Changing a nanobody against an Escherichia coli type VI secretion protein

The surface this nanobody covered, on a putative type VI secretion protein from Escherichia coli, was mostly helical, with a few loop residues alongside. It mixed acidic and basic side chains with hydrophobic and aromatic ones. All structures and binding outcomes described here were predicted from models of the two proteins together, and none was measured.

Target sequence: MNIVECYMPVFKLISSVRVFPEEYSDYDSTRKNIINTVEEAVRNSEKMSLSDSELDAAFYAVIVMLDEAILCSELPCRKEWRDNLLQIKYFGHSTGGVEFFYKLDKVIESGSQAGWVFLLCLLLGFQR

Starting nanobody: QVQLQESGGGLVQAGGSLRLSCAASGHTSDFRAMGWFRQAPGKEREFVGAIRLISGKTSYADSVKDRFTISRDNAKNTVYLEMNNLKPEDTAVYYCAANIYYSGGVSSEENYNYWGQGTQVTVSS

The two are predicted to dock like this:
């Protein structure tokens, strides 16, 4: 199992949220579902023989992608999500596009498996 | 309010063993990692080891690797530092710390949001 496969349930869930936003109208249950799915993926990824830097980079990309995908979606609870970004929960601040691409460049230069997670996050973050 | 309380420090002979405990109270559900740091007299505080709370993965400073072990008791919200084959250079105040942000590695003290008061460990020759 590679790190992309560890995060596949997250990618499937956010795709479903974007395609069927009315099925995710309750903020509390949707947020719990998303957080539980992400944290299970983290647990699985941390069982791999990857560096802390590589694990942290993949997690960063997924969290940024999730916030972007939700805020750009037709999800009814977008306003509640905007007030409770995952980036704030996990990083204490929101991150800009420059930081995202800087981290992507570093991951690609190192040949890290996290690079595939970043690329997939870019693809899913631009799907509407 | 988050509080971290260390215990188990004391005086021990070189070659001996000691177990430190760190009990966390308050809002701890957002903790990502808990770590141990130490500060010897006249020296900067240095990383000893940490445990990632979701996975249980542990990391250690090279100077204590194979001698120290970190474990946790989820039911008691407590993290332990088992120190074996202690040496006089392990003498220090040991601090427990908790990280709530994924903003870097677990070995850098600037990534830790909450700190205990510390417990003294003294290793005599």
């Amino acid at each position: 199992m590679n790190i992309v496969e560890c995060y596949m349930p997250v990618f499937k869930l956010i795709s479903s949220v974007r395609v069927f936003p009315e099925e995710y109208s309750d903020y509390d249950s949707t947020r719990k579902n998303i957080i539980n799915t992400v944290e299970e993926a983290v647990r699985n990824s941390e069982k791999m023989s990857l560096s802390d830097s590589e694990l942290d980079a993949a997690f960063y990309a997924v969290i940024v992608m999730l916030d972007e995908a939700i805020l750009c979606s037709e999800l009814p609870c977008r306003k509640e999500w905007r007030d409770n970004l995952l980036q704030i929960k996990y990083f204490g601040h929101s991150t800009g596009g420059v930081e995202f691409f800087y981290k992507l460049d570093k991951v690609i230069e190192s040949g890290s498996q996290a690079g595939w997670v970043f690329l997939l996050c870019l693809l899913l973050g631009f799907q509407r | 309010q988050v509080q971290l309380q260390e215990s188990g420090g004391g005086l021990v002979q070189a070659g001996g063993s000691l177990r430190l405990s760190c009990a966390a109270s308050g809002h701890t559900s957002d903790f990502r990692a808990m770590g141990w740091f130490r500060q010897a007299p006249g020296k900067e505080r240095e990383f000893v080891g940490a445990i990632r709370l979701i996975s249980g993965k542990t990391s250690y400073a090279d100077s204590v690797k194979d001698r120290f072990t970190i474990s946790r008791d989820n039911a008691k919200n407590t993290v332990y530092l088992e120190m074996n084959n202690l040496k006089p250079e392990d003498t220090a105040v040991y601090y427990c710390a908790a990280n709530i942000y994924y903003s870097g590695g677990v070995s850098s003290e600037e990534n830790y949001n909450y700190w205990g008061q510390g417990t003294q460990v003294t290793v005599s020759s």

Residues are numbered sequentially along each chain, not by an antibody scheme. All three of the binder's recognition loops initially reached the target. In CDR1, Asp30 formed a salt bridge with target Lys89. CDR2 lay along the target's stretch from Glu39 to Asp56, while CDR3 set Tyr101 and Tyr102 against target Phe59 and the segment from Tyr90 to Gly92. Each variant was made from the best design so far, and only improvements were carried forward.

The R52G variant was predicted to bind less tightly than the starting design. In CDR2, Arg52 had rested against target Glu46 and formed salt bridges with Glu46, Asp52 and Asp56. With glycine there, the binder could not be placed reliably, probably because it had lost a long, positive side chain well suited to this acidic patch.

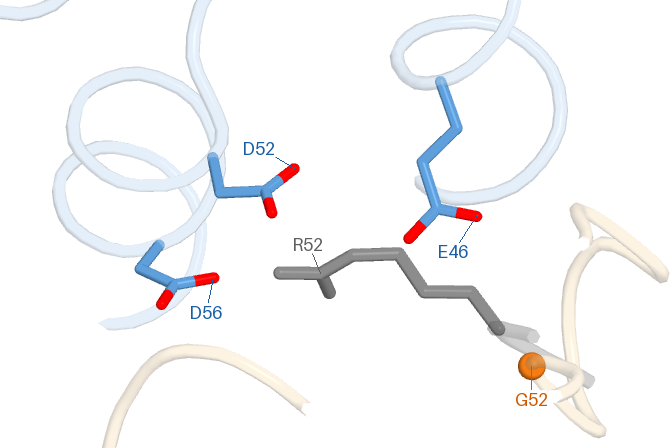
R52G beside target Glu46, Asp52 and Asp56, with the old side chain in gray, the new residue in orange and the target's residues in blue. Dashes in these pictures mark polar contacts in a single prediction; the text counts only contacts that most of the models share.

Against the target, the I100V form performed on a par with the starting design in the models. Ile100 in CDR3 had only grazed target Lys89 and Tyr90, and the shorter valine made no lasting contact. There was apparently little to lose or gain by trimming it, and isoleucine stayed.

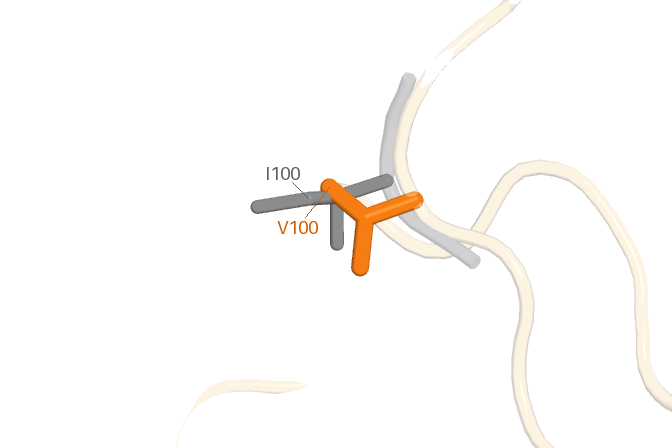
I100V, with no target residue near enough to be drawn.

For binding to the target, I54V was predicted to be harmful. Ile54 in CDR2 had nestled against Glu39, Val42 and Arg43 on a target helix, and the valine version had no dependable docking position. The same loss of one carbon that was tolerated at position 100 may have left this side chain too short to reach its partners.

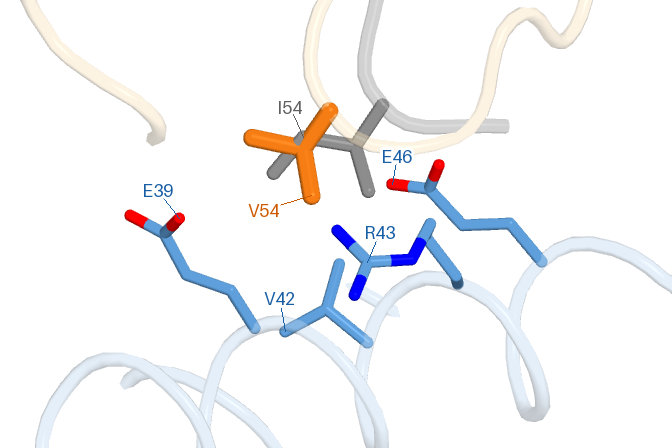
I54V near target Glu39, Val42, Arg43 and Glu46.

The I54E variant was expected to bind more weakly than the starting design, and its modelled complex was uncertain. Glutamate would put a negative charge where isoleucine had covered target Val42, close to the acidic Glu39 and Glu46. Lost hydrophobic contact and charge repulsion were both plausible causes.

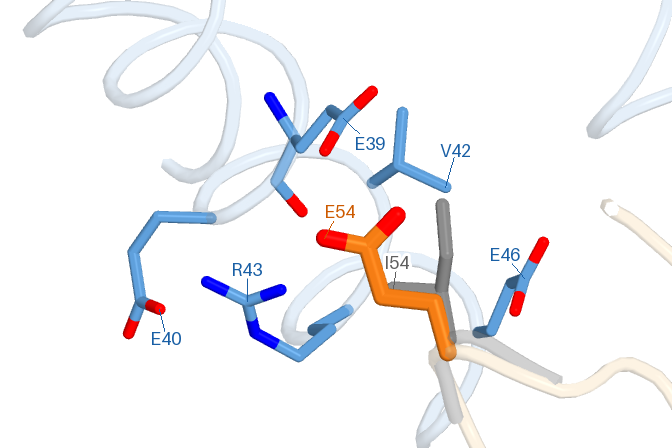
I54E laid onto the earlier design's pose, with target Glu39, Glu40, Val42, Arg43 and Glu46.

The Y101M form fared worse in the predictions than the starting design. Tyr101 in CDR3 had lain against target Phe91 and Gly92, whereas methionine gave no convincing arrangement of the complex. It is hydrophobic too, but its flexible chain may be a poor substitute for a broad, flat ring.

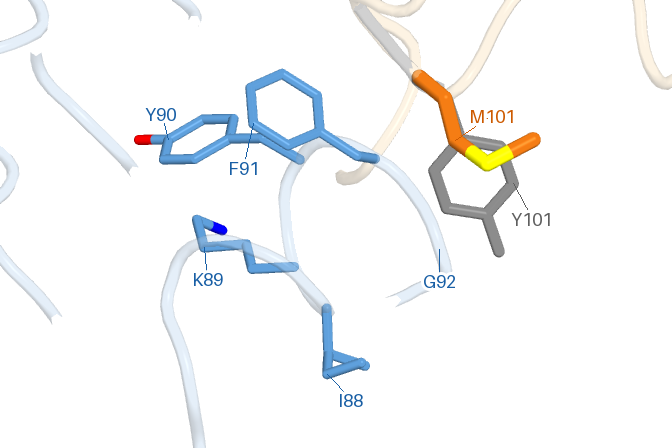
Y101M beside the target segment from Ile88 to Gly92.

The G105V change hurt predicted binding. Gly105 in CDR3 had just brushed target Asp56, and with valine the binder's placement became doubtful. So faint a contact did not explain the result, though a branched, nonpolar side chain might sit badly beside an acid or restrict the loop.

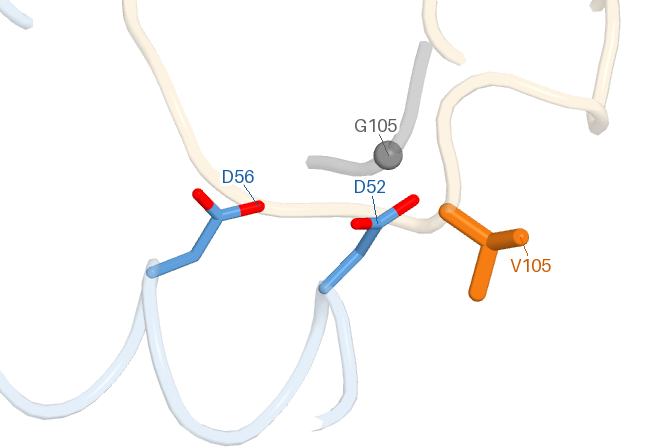
G105V next to target Asp52 and Asp56.

The Y101G variant was computed to bind less tightly than the starting design. It removed the whole side chain that had met target Phe91 and Gly92, and no trustworthy pose emerged. Besides giving up that surface, glycine may have loosened CDR3.

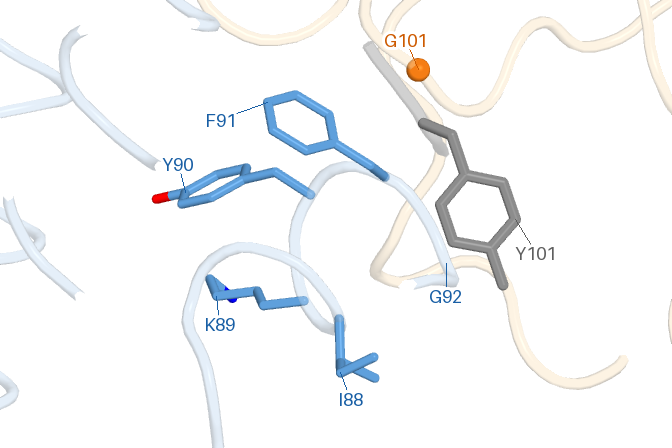
Y101G with target Ile88, Lys89, Tyr90, Phe91 and Gly92.

Against the target, the modelled Y101D form did worse than the starting design. Short, charged aspartate was an unlikely partner for target Phe91, and the complex could not be modelled with confidence. Together with methionine and glycine, it suggested that this position depended on tyrosine's size and shape.

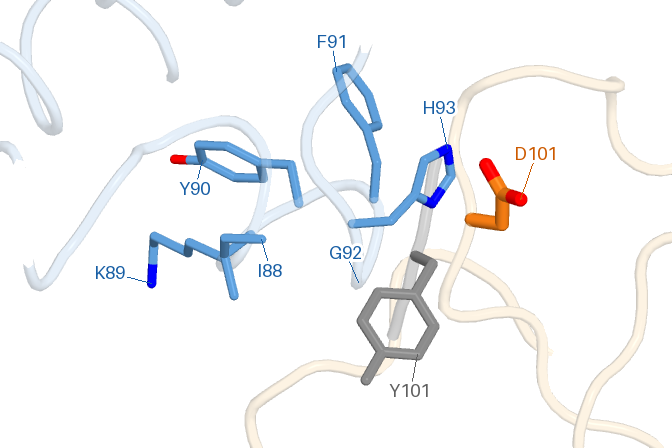
Y101D alongside the target segment from Ile88 to His93.

The S55D change was detrimental to computed binding. Ser55 in CDR2 had touched target Glu46 and hydrogen bonded to it, while the aspartate version found no clear position on the target. A hydroxyl can donate a hydrogen bond to a carboxylate, whereas a second carboxylate would probably repel it. The starting nanobody remained the best design so far.

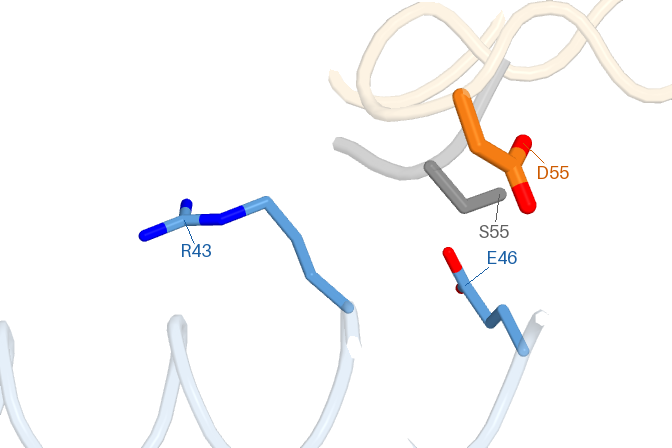
S55D near target Arg43 and Glu46.

The R32F variant was predicted to bind far more tightly than the starting design. Arg32 in CDR1 had made no consistent contact, but phenylalanine settled against target Tyr90. Elsewhere, binder Lys57 gained a hydrogen bond to the backbone of target Glu46, binder Tyr102 met target Val42, and the backbone of binder Gly104 hydrogen bonded to target Asp56. Binder Arg52 lost its salt bridge to Asp56, and Tyr102 left target Phe91. Pairing the aromatic rings seemed to seat the whole binder better, and R32F was carried forward.

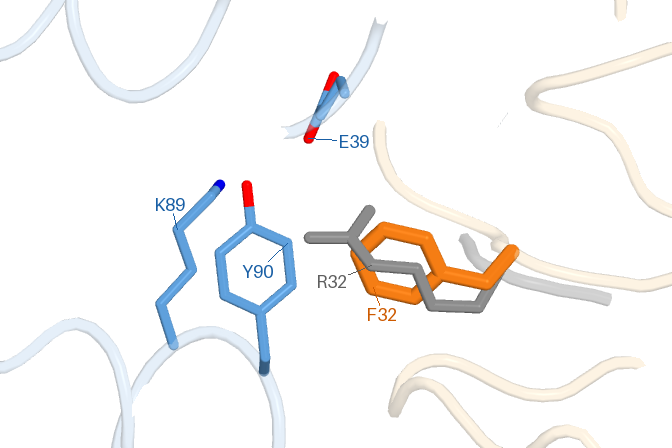
R32F with target Glu39, Lys89 and Tyr90.

In the models, the Y102F form performed far worse than the best design so far. Binder Tyr102 had leaned on target Val42 and Phe59 and hydrogen bonded to Glu46. Phenylalanine kept the backbone hydrogen bond with target Tyr90 but lost the bond to Glu46, and lay against Asp56, Phe59 and Phe91. Binder Arg52 also stopped packing against Glu46, and binder Ile54 lost its hold on target Arg43. Since the two side chains differ only by a hydroxyl, that group probably helped position both CDR3 and CDR2.

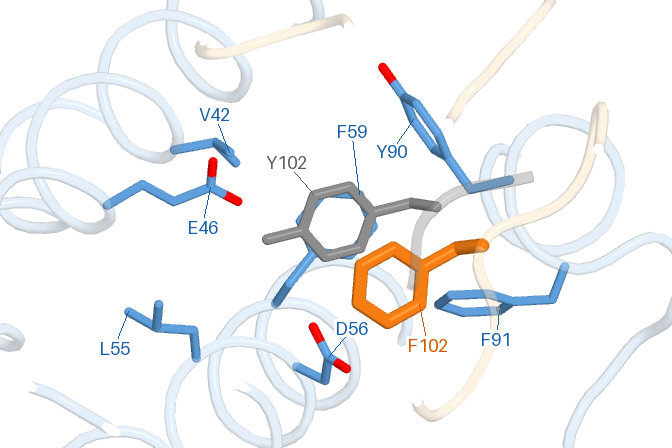
Y102F among target Val42, Glu46, Asp56, Phe59, Tyr90 and Phe91.

For predicted binding, I54L was beneficial. Leucine met the same target residues as isoleucine, Glu39, Val42 and Arg43, and preserved a backbone hydrogen bond to Arg43. Next door, binder Ser55 gained contact with target Lys47. Leucine retains the hydrophobic bulk that valine and glutamate lacked, and its different branching may have fitted the helix better. I54L joined R32F in the best design so far.

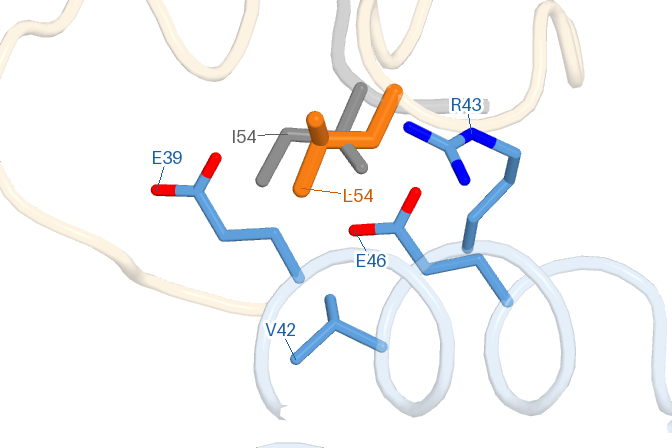
I54L against target Glu39, Val42, Arg43 and Glu46.

The G105H variant was expected to bind more tightly than the best design so far. Where glycine had only skimmed target Asp52 and Asp56, histidine lay against Asp52, Ser53 and Asp56. The gain came despite losses in CDR2: Arg52's salt bridge and Lys57's hydrogen bond to target Glu46, and Leu54's packing against target Arg43. A polar ring may suit this acidic surface better than valine did, although valine was tried in an earlier design. G105H was kept.

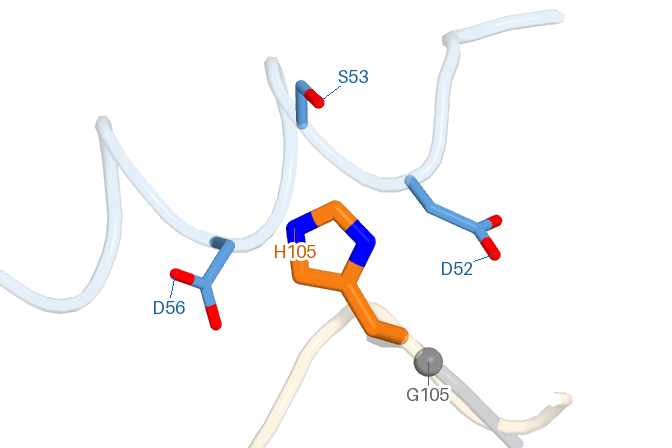
G105H beside target Asp52, Ser53 and Asp56.

The M34T form came out about level with the best design so far in the predictions. Neither methionine nor threonine at this CDR1 position kept up any contact with the target, which probably explained why the change mattered so little. Met34 was retained.

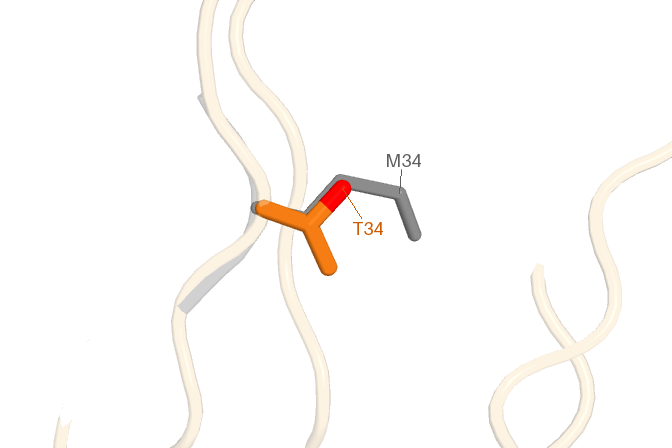
M34T, with no target residue close enough to appear.

The R52N change was very harmful to modelled binding. Asparagine hydrogen bonded to target Glu46, which arginine had lain against, but the salt bridge to target Asp52 was gone. Binder Tyr102 picked up contact with target Asp56 as His105 lost it, Leu54 lost its backbone hydrogen bond to target Arg43, and Ser55 parted from target Lys47. As with glycine, the likely problem was the loss of arginine's reach and charge.

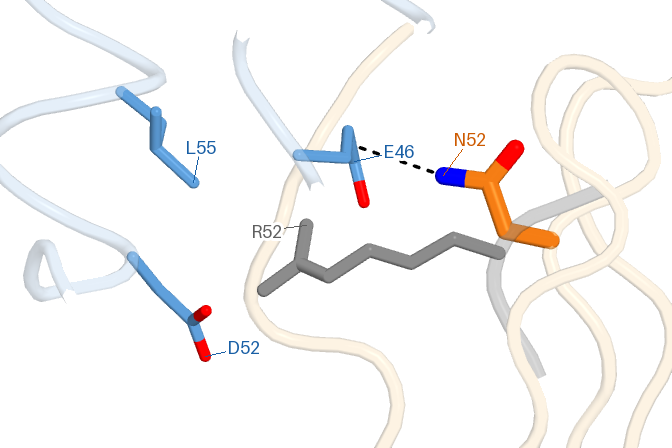
R52N near target Glu46, Asp52 and Leu55.

The S55Y variant was predicted to bind much less tightly than the best design so far. Binder Ser55 had fitted among target Arg43, Glu46 and Lys47. Tyrosine still touched the latter two, but gave up Arg43 and the hydrogen bond to Glu46, while binder His105 came away from target Asp56. Tyrosine's hydroxyl presumably sat too far from the backbone to do serine's job.

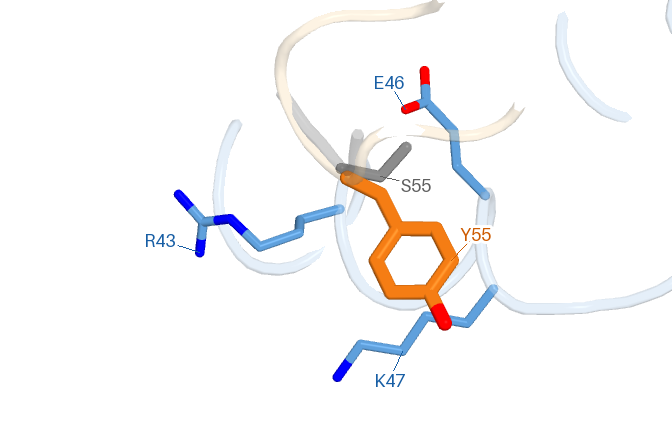
S55Y with target Arg43, Glu46 and Lys47.

Against the target, the S55V form was computed to perform far worse than the best design so far. Valine touched target Val42 and Glu46 but had no hydroxyl to offer. Binder Arg52 and Lys57 gained salt bridges to target Asp56 and Asp52 respectively, and binder Tyr102 hydrogen bonded to Asp56. However, Arg52 no longer rested on Glu46, binder Leu54 lost its bond to target Arg43, and binder His105 left Asp52. Like aspartate and tyrosine, valine pointed to a need for a small hydrogen bond donor here.

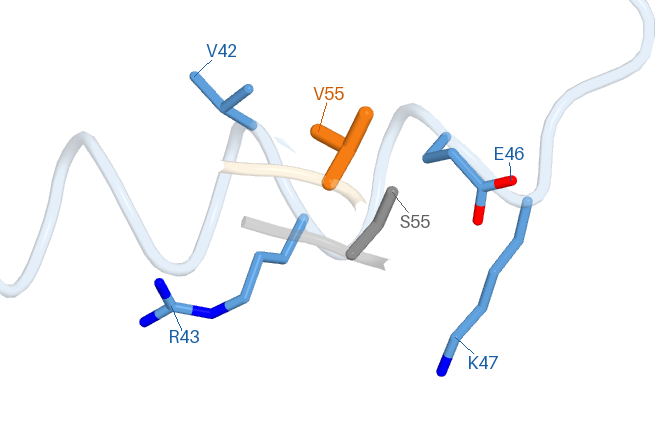
S55V among target Val42, Arg43, Glu46 and Lys47.

The G104Y change did great harm to predicted binding. Gly104 in CDR3 had hydrogen bonded through its backbone to target Asp56, and tyrosine traded that for packing against Asp52, Leu55 and Asp56. Binder Tyr102 gained packing against target Tyr90, but His105 lost target Ser53 and Asp56, and Ser55 lost target Lys47. The large ring seemed to win its contacts by displacing its neighbour.

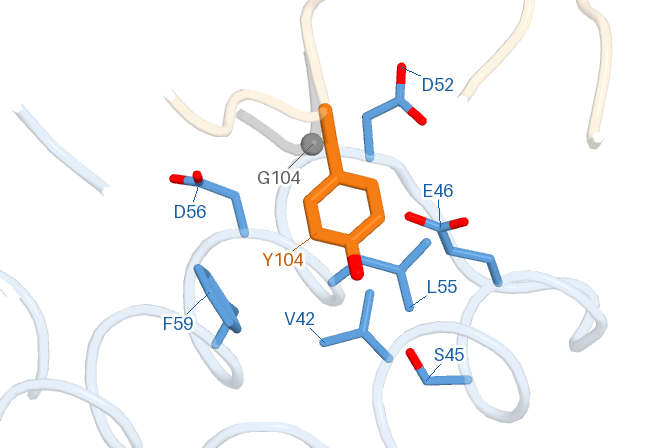
G104Y surrounded by target residues including Glu46, Asp52, Leu55, Asp56 and Phe59.

The best design overall combined R32F, I54L and G105H. It was predicted to bind far better than the starting nanobody, and its interface was modelled with confidence.

Final sequence: QVQLQESGGGLVQAGGSLRLSCAASGHTSDFFAMGWFRQAPGKEREFVGAIRLLSGKTSYADSVKDRFTISRDNAKNTVYLEMNNLKPEDTAVYYCAANIYYSGHVSSEENYNYWGQGTQVTVSS

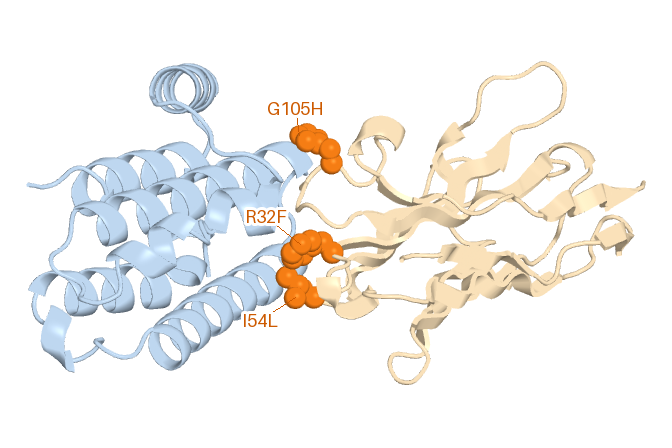
The whole final complex, with the target in pale blue, the binder in pale orange and the side chains changed by R32F, I54L and G105H as orange spheres.

The predictions favored aromatic side chains against the target's Tyr90 to Gly92 segment, supplied by binder Phe32 and Tyr101, and a hydrophobic side chain of leucine's size at binder position 54 over target Val42. Around target Glu46, they favored well-placed hydroxyls from binder Ser55 and Tyr102, with Tyr102's ring also covering target Val42 and Phe59. The acidic patch at target Asp52 and Asp56 was best served by the binder's long, positive Arg52, the backbone of Gly104 and the polar ring of His105.

The models disfavored shortening Arg52, removing the ring of Tyr101 or the hydroxyl of Tyr102, placing acids at binder positions 54 or 55 or valine at 54, 55 or 105, and putting a bulky ring at 55 or 104. The changes that improved predicted binding either refined an existing hydrophobic contact or put a nearly idle position to work, while leaving the hydroxyls beside target Glu46 in place.